# Designing a nanobody against a Spirosoma CHAP domain protein

The target is a CHAP domain-containing protein from Spirosoma.

Target sequence: MALFCRVLAQLLIIHTLAYGQAPRIGERRAVVAVAQQYIGVRETGENRGEPYRLFIQPYGYGPGTMWCGLFLHHCYTQAVIKHGVKGAALAANWGLPAKTIISRWGRQVAKRPPLAGDVALYRFGQSRICHVELILNWPSDEDYFWVIGGNTSNPANAKEEGVFAKRRLKKDCLVVNRIDFFN

Starting nanobody, numbered sequentially along the chain: QVQLVESGGGLVQAGGSLTLSCVASGRTFSDYTFGWFRQAPGKEREFVAAILWILDITNYADSVKGRFTISRDDAKNTVYLQMNSLKPEETAVYYCAAAKLGGLIRYGRSSYYWGQGTQVTVSS

Every structure and outcome here is a computational prediction, and none has been confirmed by experiment.

## Step 1: L52Q

Does L52Q improve predicted recognition of the target? No, recognition worsens sharply against the template, the best design so far and at present the starting one.

The binder's Leu52, in CDR2, rests against Gln36 on a target helix. With glutamine there, the model finds no reliable way to dock the binder. Hydrophobic target residues lie nearby, and a polar amide may be costly to bury among them. Leu52 stays.

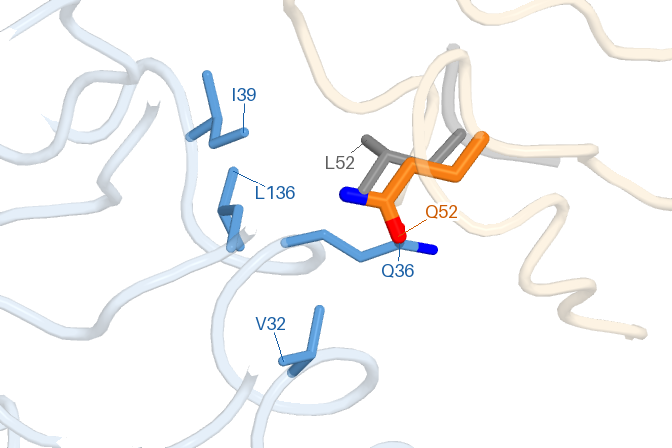
L52Q beside target Val32, Gln36, Ile39 and Leu136, with the old side chain gray, the new one orange and target residues blue. These views use one predicted model apiece and draw its polar contacts as dashes; a bond that most other predictions lack is treated as absent in the text.

## Step 2: I54Y/L55V

Is I54Y/L55V likely to make the binder stickier? No, it is predicted to be far less sticky.

In the template's CDR2, Ile54 lies against the target's Leu136, Asn137 and Trp146. Its neighbor Leu55 touches Leu136 and hydrogen-bonds through its backbone to target Arg29. The variant has no dependable pose. Tyrosine may be too bulky, or valine too short, but the effects cannot be separated. Both changes are dropped.

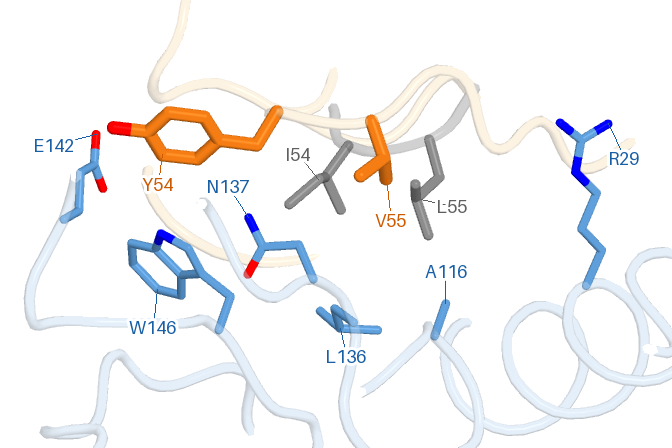
I54Y/L55V near target Arg29, Leu136, Asn137 and Trp146.

## Step 3: I54V/Y112L

Can you tell whether I54V/Y112L improves or worsens predicted binding? It worsens it.

Val54 reaches the same target residues as isoleucine, but the binder's Leu55 loses its hold on target Leu136. Position 112, in CDR3, makes no lasting contact with either side chain. Trimming a methyl group at 54 may loosen the local packing, although an indirect effect of Y112L is also possible. The template is unchanged.

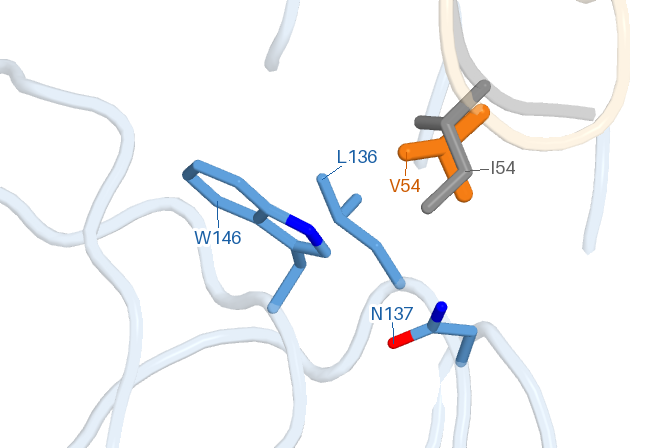
I54V with target Leu136, Asn137 and Trp146.

## Step 4: L52H

Were the binder to carry L52H, how would it fare against the template? Likely much worse.

The leucine that leans on target Gln36 becomes a polar ring, and the binding pose can no longer be modelled with confidence. Together with the glutamine result, this suggests that the site tolerates polar side chains poorly. Leucine remains.

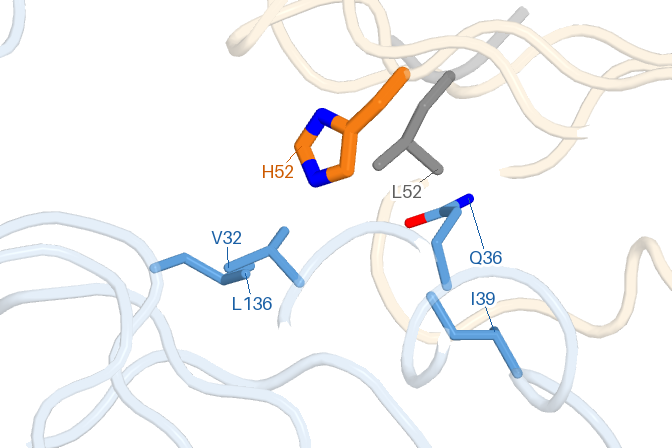
L52H among target Val32, Gln36, Ile39 and Leu136.

## Step 5: R106S

What happens to predicted affinity when R106S is introduced? It falls.

The binder's Arg106, in CDR3, only grazes target Gln37, yet the serine variant lacks a trustworthy pose. So faint a contact does not explain the loss. Arginine is retained.

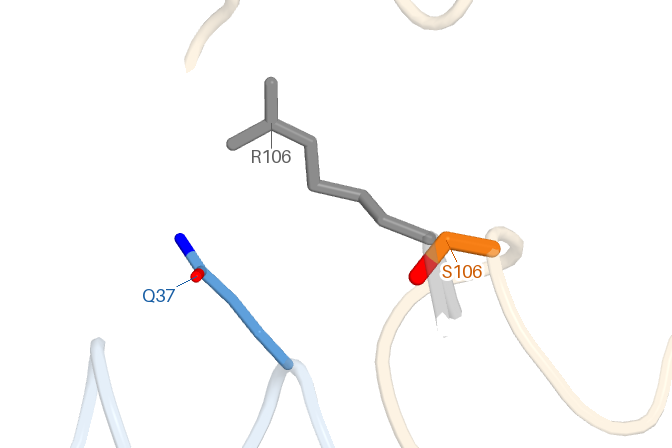
R106S next to target Gln37.

## Step 6: L52F/W53F

Does L52F/W53F improve predicted recognition? Yes, recognition improves.

Phe52 keeps the contact with target Gln36 and extends to Ile39, Leu136 and Ile148. Phe53, smaller than the tryptophan it replaces, gives up Leu136 but still covers Trp146 and Ala165 in the target's strands. The binder's Leu55 also gains a contact with target Val32.

Both new rings are nonpolar, which suits this hydrophobic surface, but this step cannot assign the gain to either. The pair enters the template.

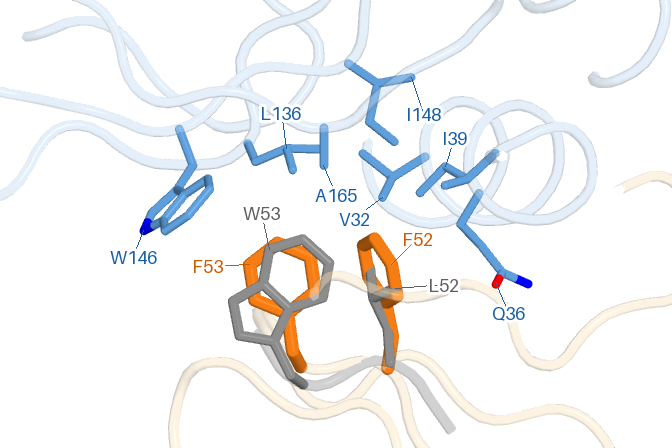
L52F/W53F with target Gln36, Ile39, Leu136, Trp146, Ile148 and Ala165.

## Step 7: L101Y

Is L101Y likely to make the binder stickier? Yes, it is predicted to be stickier.

Position 101, in CDR3, lies against target Trp146 both before and after the change. With the partner unchanged, the benefit probably comes from a better fit, since a flat aromatic ring can offer tryptophan a broader surface than leucine does. Tyr101 is carried forward.

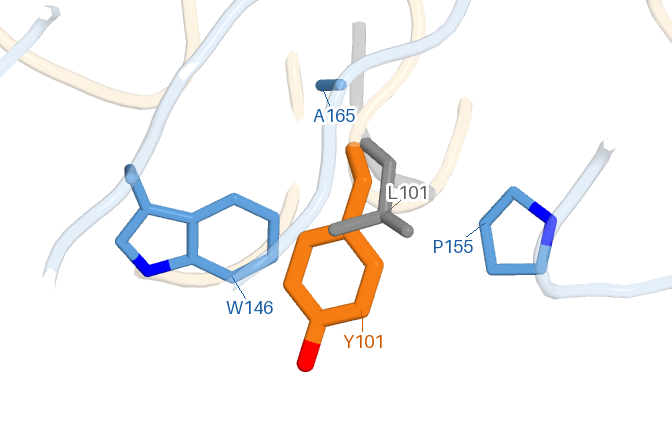
L101Y beside target Trp146, Pro155 and Ala165.

## Step 8: F52Y/G103N

Does F52Y/G103N improve or worsen predicted binding? It worsens it greatly.

Phe52 in the template touches the target's Val32, Gln36, Ile39, Leu136 and Ile148, whereas Tyr52 keeps only Gln36. In CDR3, Gly103 just brushes target Gln36 and Ile39. Asn103 instead presses against Gln37 and hydrogen-bonds to its backbone, while the binder's Tyr107 loses that residue.

The hydroxyl at 52 may be unwelcome among hydrophobic neighbors, or the added side chain at 103 may displace the loop. Despite the new hydrogen bond, the pair is set aside.

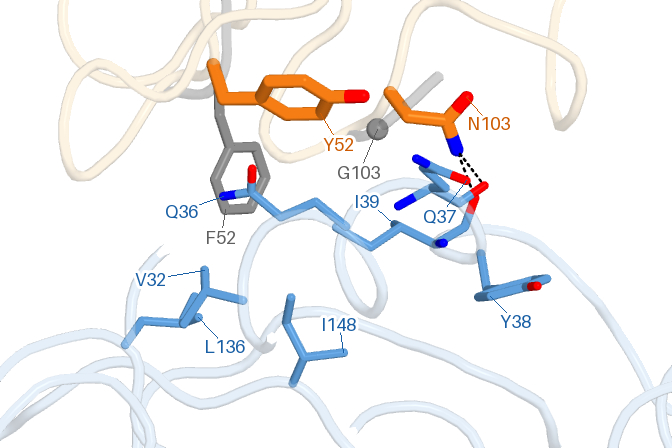
F52Y/G103N around target Val32, Gln36, Gln37, Ile39, Leu136 and Ile148.

## Step 9: Y107G/G108N

How would a binder carrying Y107G/G108N fare against the template? Likely better.

Tyr107 in CDR3 rests on target Gln37 and Tyr38, while its glycine replacement only skims Ile39 and Gly40. Position 108 goes from lightly touching target Gly40 and Val41 to having no persistent contact.

The pose shifts as well. The binder's Asn59 and Ile105 now pack against Gln37, and Arg106 against Tyr38, while Arg109 loses its backbone hydrogen bonds to target Gly40 and Arg42. The gain seems to come from CDR3 settling differently along the helix, though which change drives this is unknown. Both join the template.

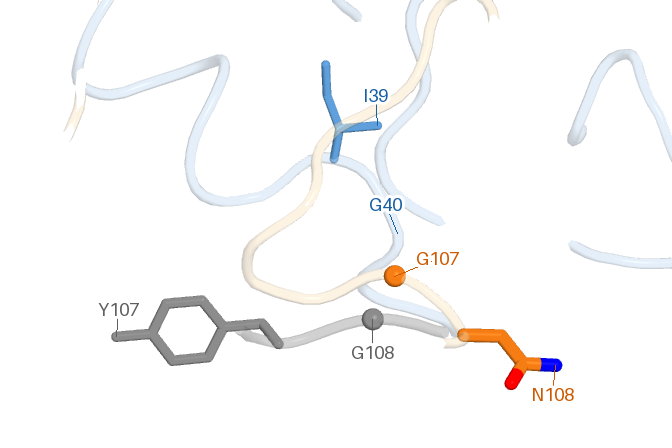
Y107G/G108N near target Ile39 and Gly40, with the old binder laid onto the new pose.

## Step 10: I57L

What happens to predicted affinity with I57L? It holds about steady.

Either side chain at this CDR2 position sits on the target helix at Arg29, Val32 and Ala33. The binder's Leu55 slips away from Val32, at no evident cost. The site apparently accepts both shapes of aliphatic side chain, and with nothing gained, Ile57 stays.

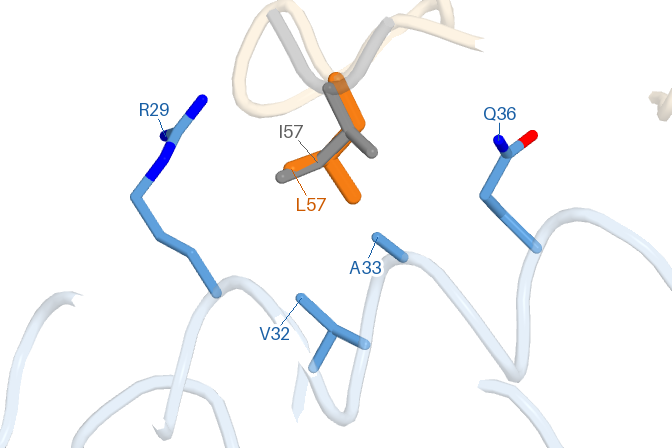
I57L against target Arg29, Val32, Ala33 and Gln36.

## Step 11: F53Y/Y101K

Does F53Y/Y101K improve predicted recognition? No, recognition becomes much worse.

The template's Phe53 and Tyr101 both contact target Trp146, and Phe53 also covers Ala165. The variant adds a hydroxyl to one ring and replaces the other with a flexible, charged chain, and no convincing pose emerges. Either change could spoil the nonpolar packing around Trp146, and neither is kept.

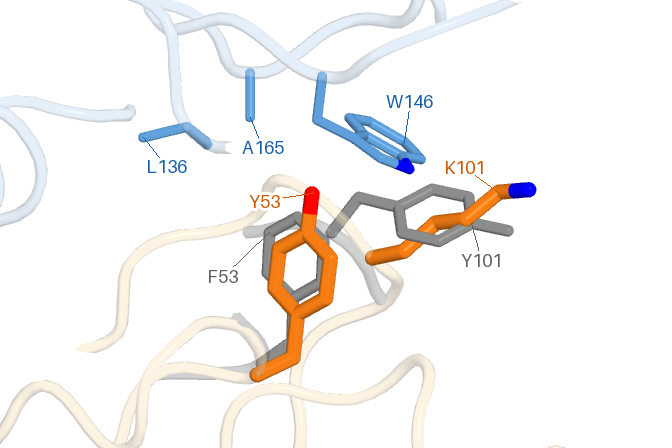
F53Y/Y101K near target Leu136, Trp146 and Ala165, with the variant laid onto the earlier design's pose.

## Step 12: F52L

Is F52L likely to make the binder stickier? Yes, it is predicted to be stickier.

Leucine gives up the ring's contacts with target Ile39, Leu136 and Ile148, keeping only Gln36. In return, the binder's Asn59 gains a hydrogen bond to the backbone of target Ala33, and the backbone of Gly103 gains one to Gln36. Leu55 trades target Val32 for Leu136.

The smaller side chain may let the binder seat better against the helix, so a residue that touches more is not always preferable. The result also hints that W53F supplied the gain in step 6, although CDR3 has changed since then. Leu52 returns to the template.

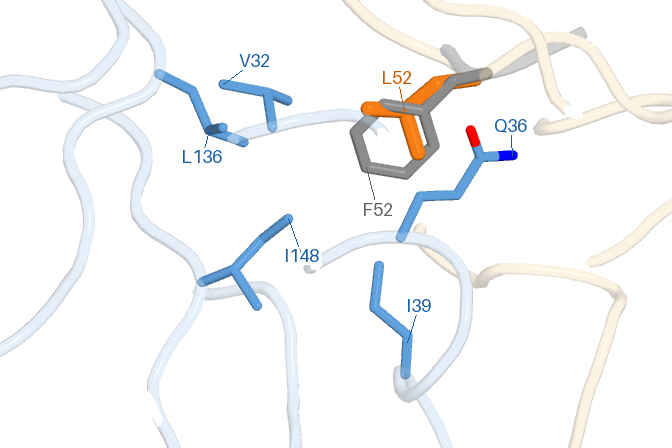
F52L among target Val32, Gln36, Ile39, Leu136 and Ile148.

## Step 13: F53A

Can you tell whether F53A improves or worsens predicted binding? It worsens it by a wide margin.

Alanine no longer holds on to target Trp146 and Ala165, and the hydrogen bond from the binder's Gly103 to target Gln36 disappears. New contacts, from Ile57 to target Gln36 and from Tyr101 to target Pro155, do not compensate. This single change points to the ring at 53 as an anchor of the interface, and Phe53 stays.

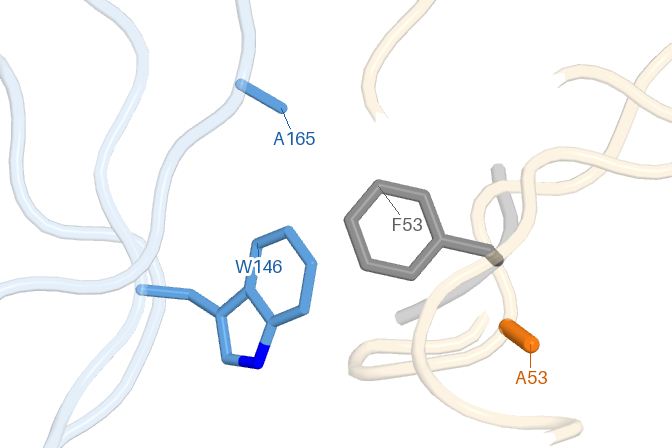
F53A facing target Trp146 and Ala165.

## Step 14: L52V/I105P

Were the binder to carry L52V/I105P, how would it compare with the template? Likely far worse.

Val52 still touches target Gln36. In CDR3, Ile105 spans Gln36 and Gln37, but proline keeps only Gln37. The binder's backbone hydrogen bond to Gln36 moves from Gly103 to Leu104, Leu55 loses its bond to target Arg29, and Arg106 leaves target Val41.

Proline may force the loop into another shape, and valine may underfill its site. Their shares of the loss are unknown, and both are discarded.

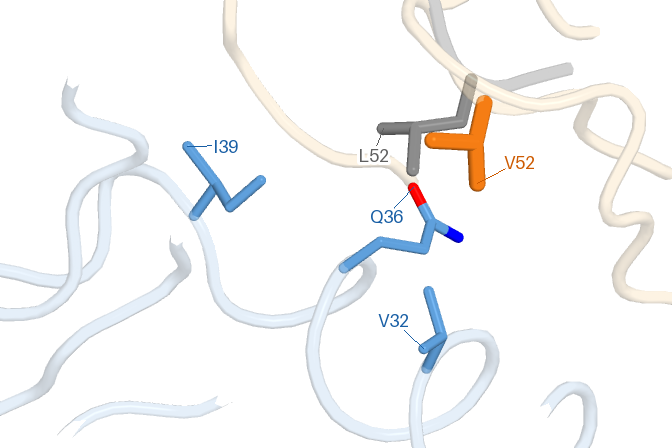
L52V with target Val32, Gln36 and Ile39.

## Step 15: N59Q

What happens to predicted affinity when N59Q is introduced? It falls steeply.

Asn59, in CDR2, hydrogen-bonds to target Gln36, Gln37 and the backbone of Ala33. Glutamine keeps the Ala33 bond, but loses Gln36 and merely rests against Gln37. The binder's Gly103 also loses its bond to Gln36. The amide is the same, so the extra methylene probably carries it out of position. Asn59 is retained.

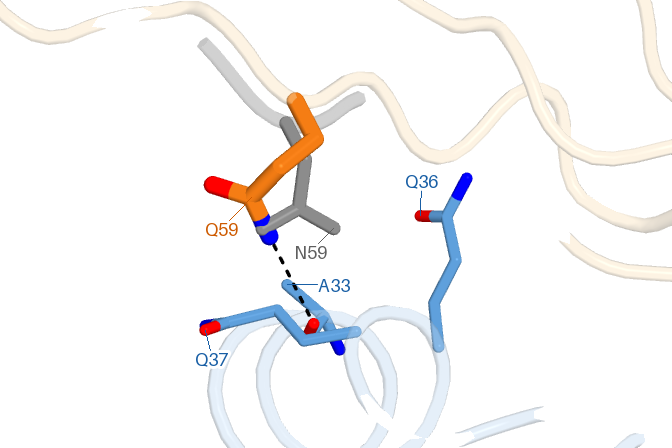
N59Q beside target Ala33, Gln36 and Gln37.

## Step 16: N59K/N108W

Does N59K/N108W improve predicted recognition? No, recognition deteriorates markedly.

Lys59 makes none of asparagine's hydrogen bonds and only grazes target Gln37, while position 108 has no stable contact before or after. The binder's backbone bonds from Asp56 to target Arg29 and from Gly103 to target Gln36 vanish, though Leu55 regains target Val32. Given step 15, the long lysine is the likelier cause, but tryptophan may contribute. The template stands.

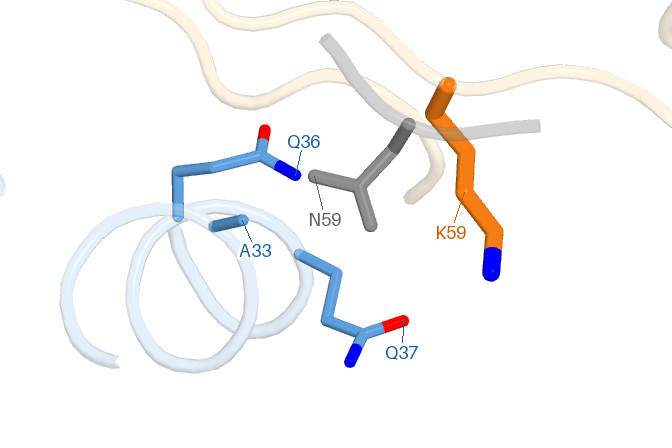
N59K near target Ala33, Gln36 and Gln37.

## Step 17: Y101F

Is Y101F likely to make the binder stickier? No, predicted binding is essentially unchanged.

Phenylalanine lies against target Trp146 as tyrosine does. The hydroxyl therefore seems dispensable, which supports the idea that the ring brought the gain in step 7. Tyr101 stays in the template.

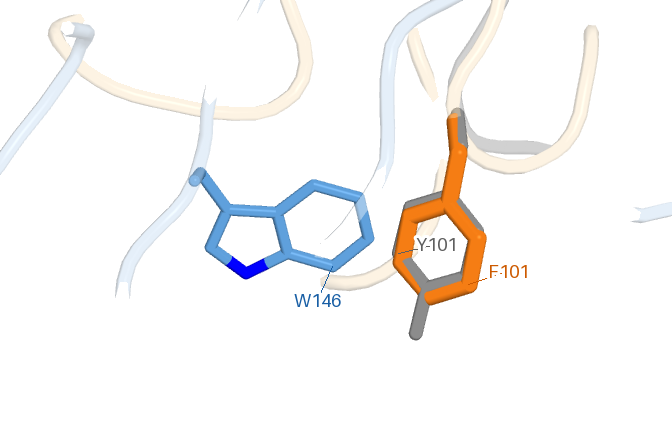
Y101F against target Trp146.

## Step 18: T33N/Y101K

Does T33N/Y101K improve or worsen predicted binding? It worsens it severely.

The binder's Thr33, in CDR1, has only a glancing contact with target Gln36, while Tyr101 rests on target Trp146. With both replaced, the model cannot place the binder reliably. Y101K also appears in step 11, with the same result, which casts suspicion on lysine, but it is never tested alone. Neither change is adopted.

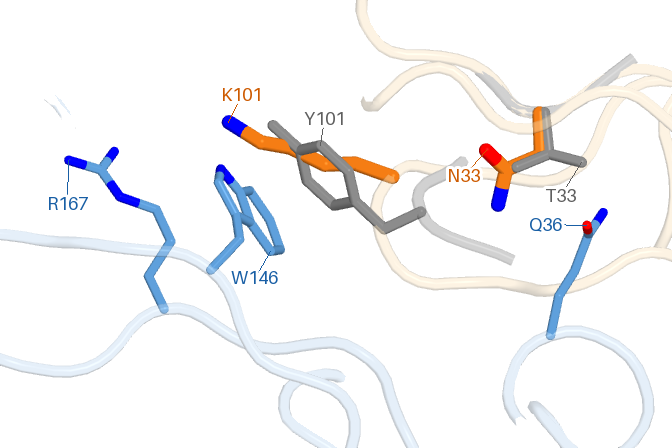
T33N/Y101K near target Gln36, Trp146 and Arg167, with the variant laid onto the earlier design's pose.

## The final design and what the target wants

The best design is the template from step 12, which differs from the start by W53F/L101Y/Y107G/G108N. It is predicted to bind far better than the starting nanobody, and its interface is modelled with confidence.

Final sequence: QVQLVESGGGLVQAGGSLTLSCVASGRTFSDYTFGWFRQAPGKEREFVAAILFILDITNYADSVKGRFTISRDDAKNTVYLQMNSLKPEETAVYYCAAAKYGGLIRGNRSSYYWGQGTQVTVSS

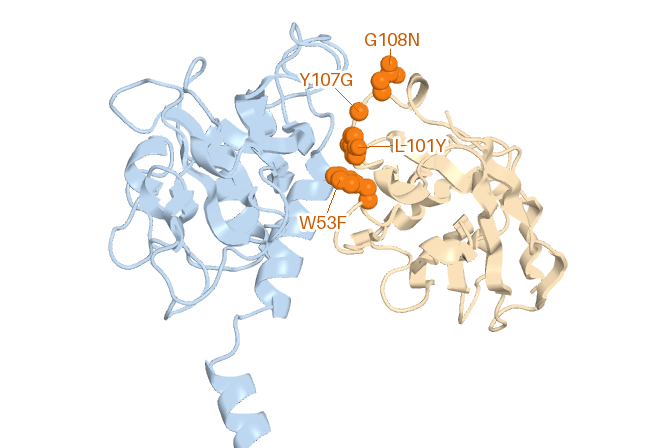
The final complex, with the target pale blue, the binder pale orange and the side chains that differ from the start as orange spheres.

Around the target's Trp146, Ala165 and Leu136, the predictions favor aromatic and aliphatic packing. The binder does best with phenylalanine at 53 and tyrosine or phenylalanine at 101, supported by Ile54 and Leu55.

Along the target helix from Arg29 to Tyr38, they favor side chains of just the right length. Leucine suits binder position 52, isoleucine or leucine suits 57, and asparagine at 59 bonds to Ala33, Gln36 and Gln37. The binder's backbone adds hydrogen bonds from Leu55 and Asp56 to Arg29, and from Gly103 to Gln36. In CDR3, the favored pose comes with the Gly107 and Asn108 pair, and lays Ile105 on Gln36 and Gln37 and Arg106 on Tyr38 and Val41.

The predictions argue against polar residues at 52, removing the ring at 53, lengthening the side chain at 59 and swapping Arg106 for serine. Lysine at 101, asparagine at 103, proline at 105 and resized side chains at 54 and 55 also look risky, though each is seen only alongside another change.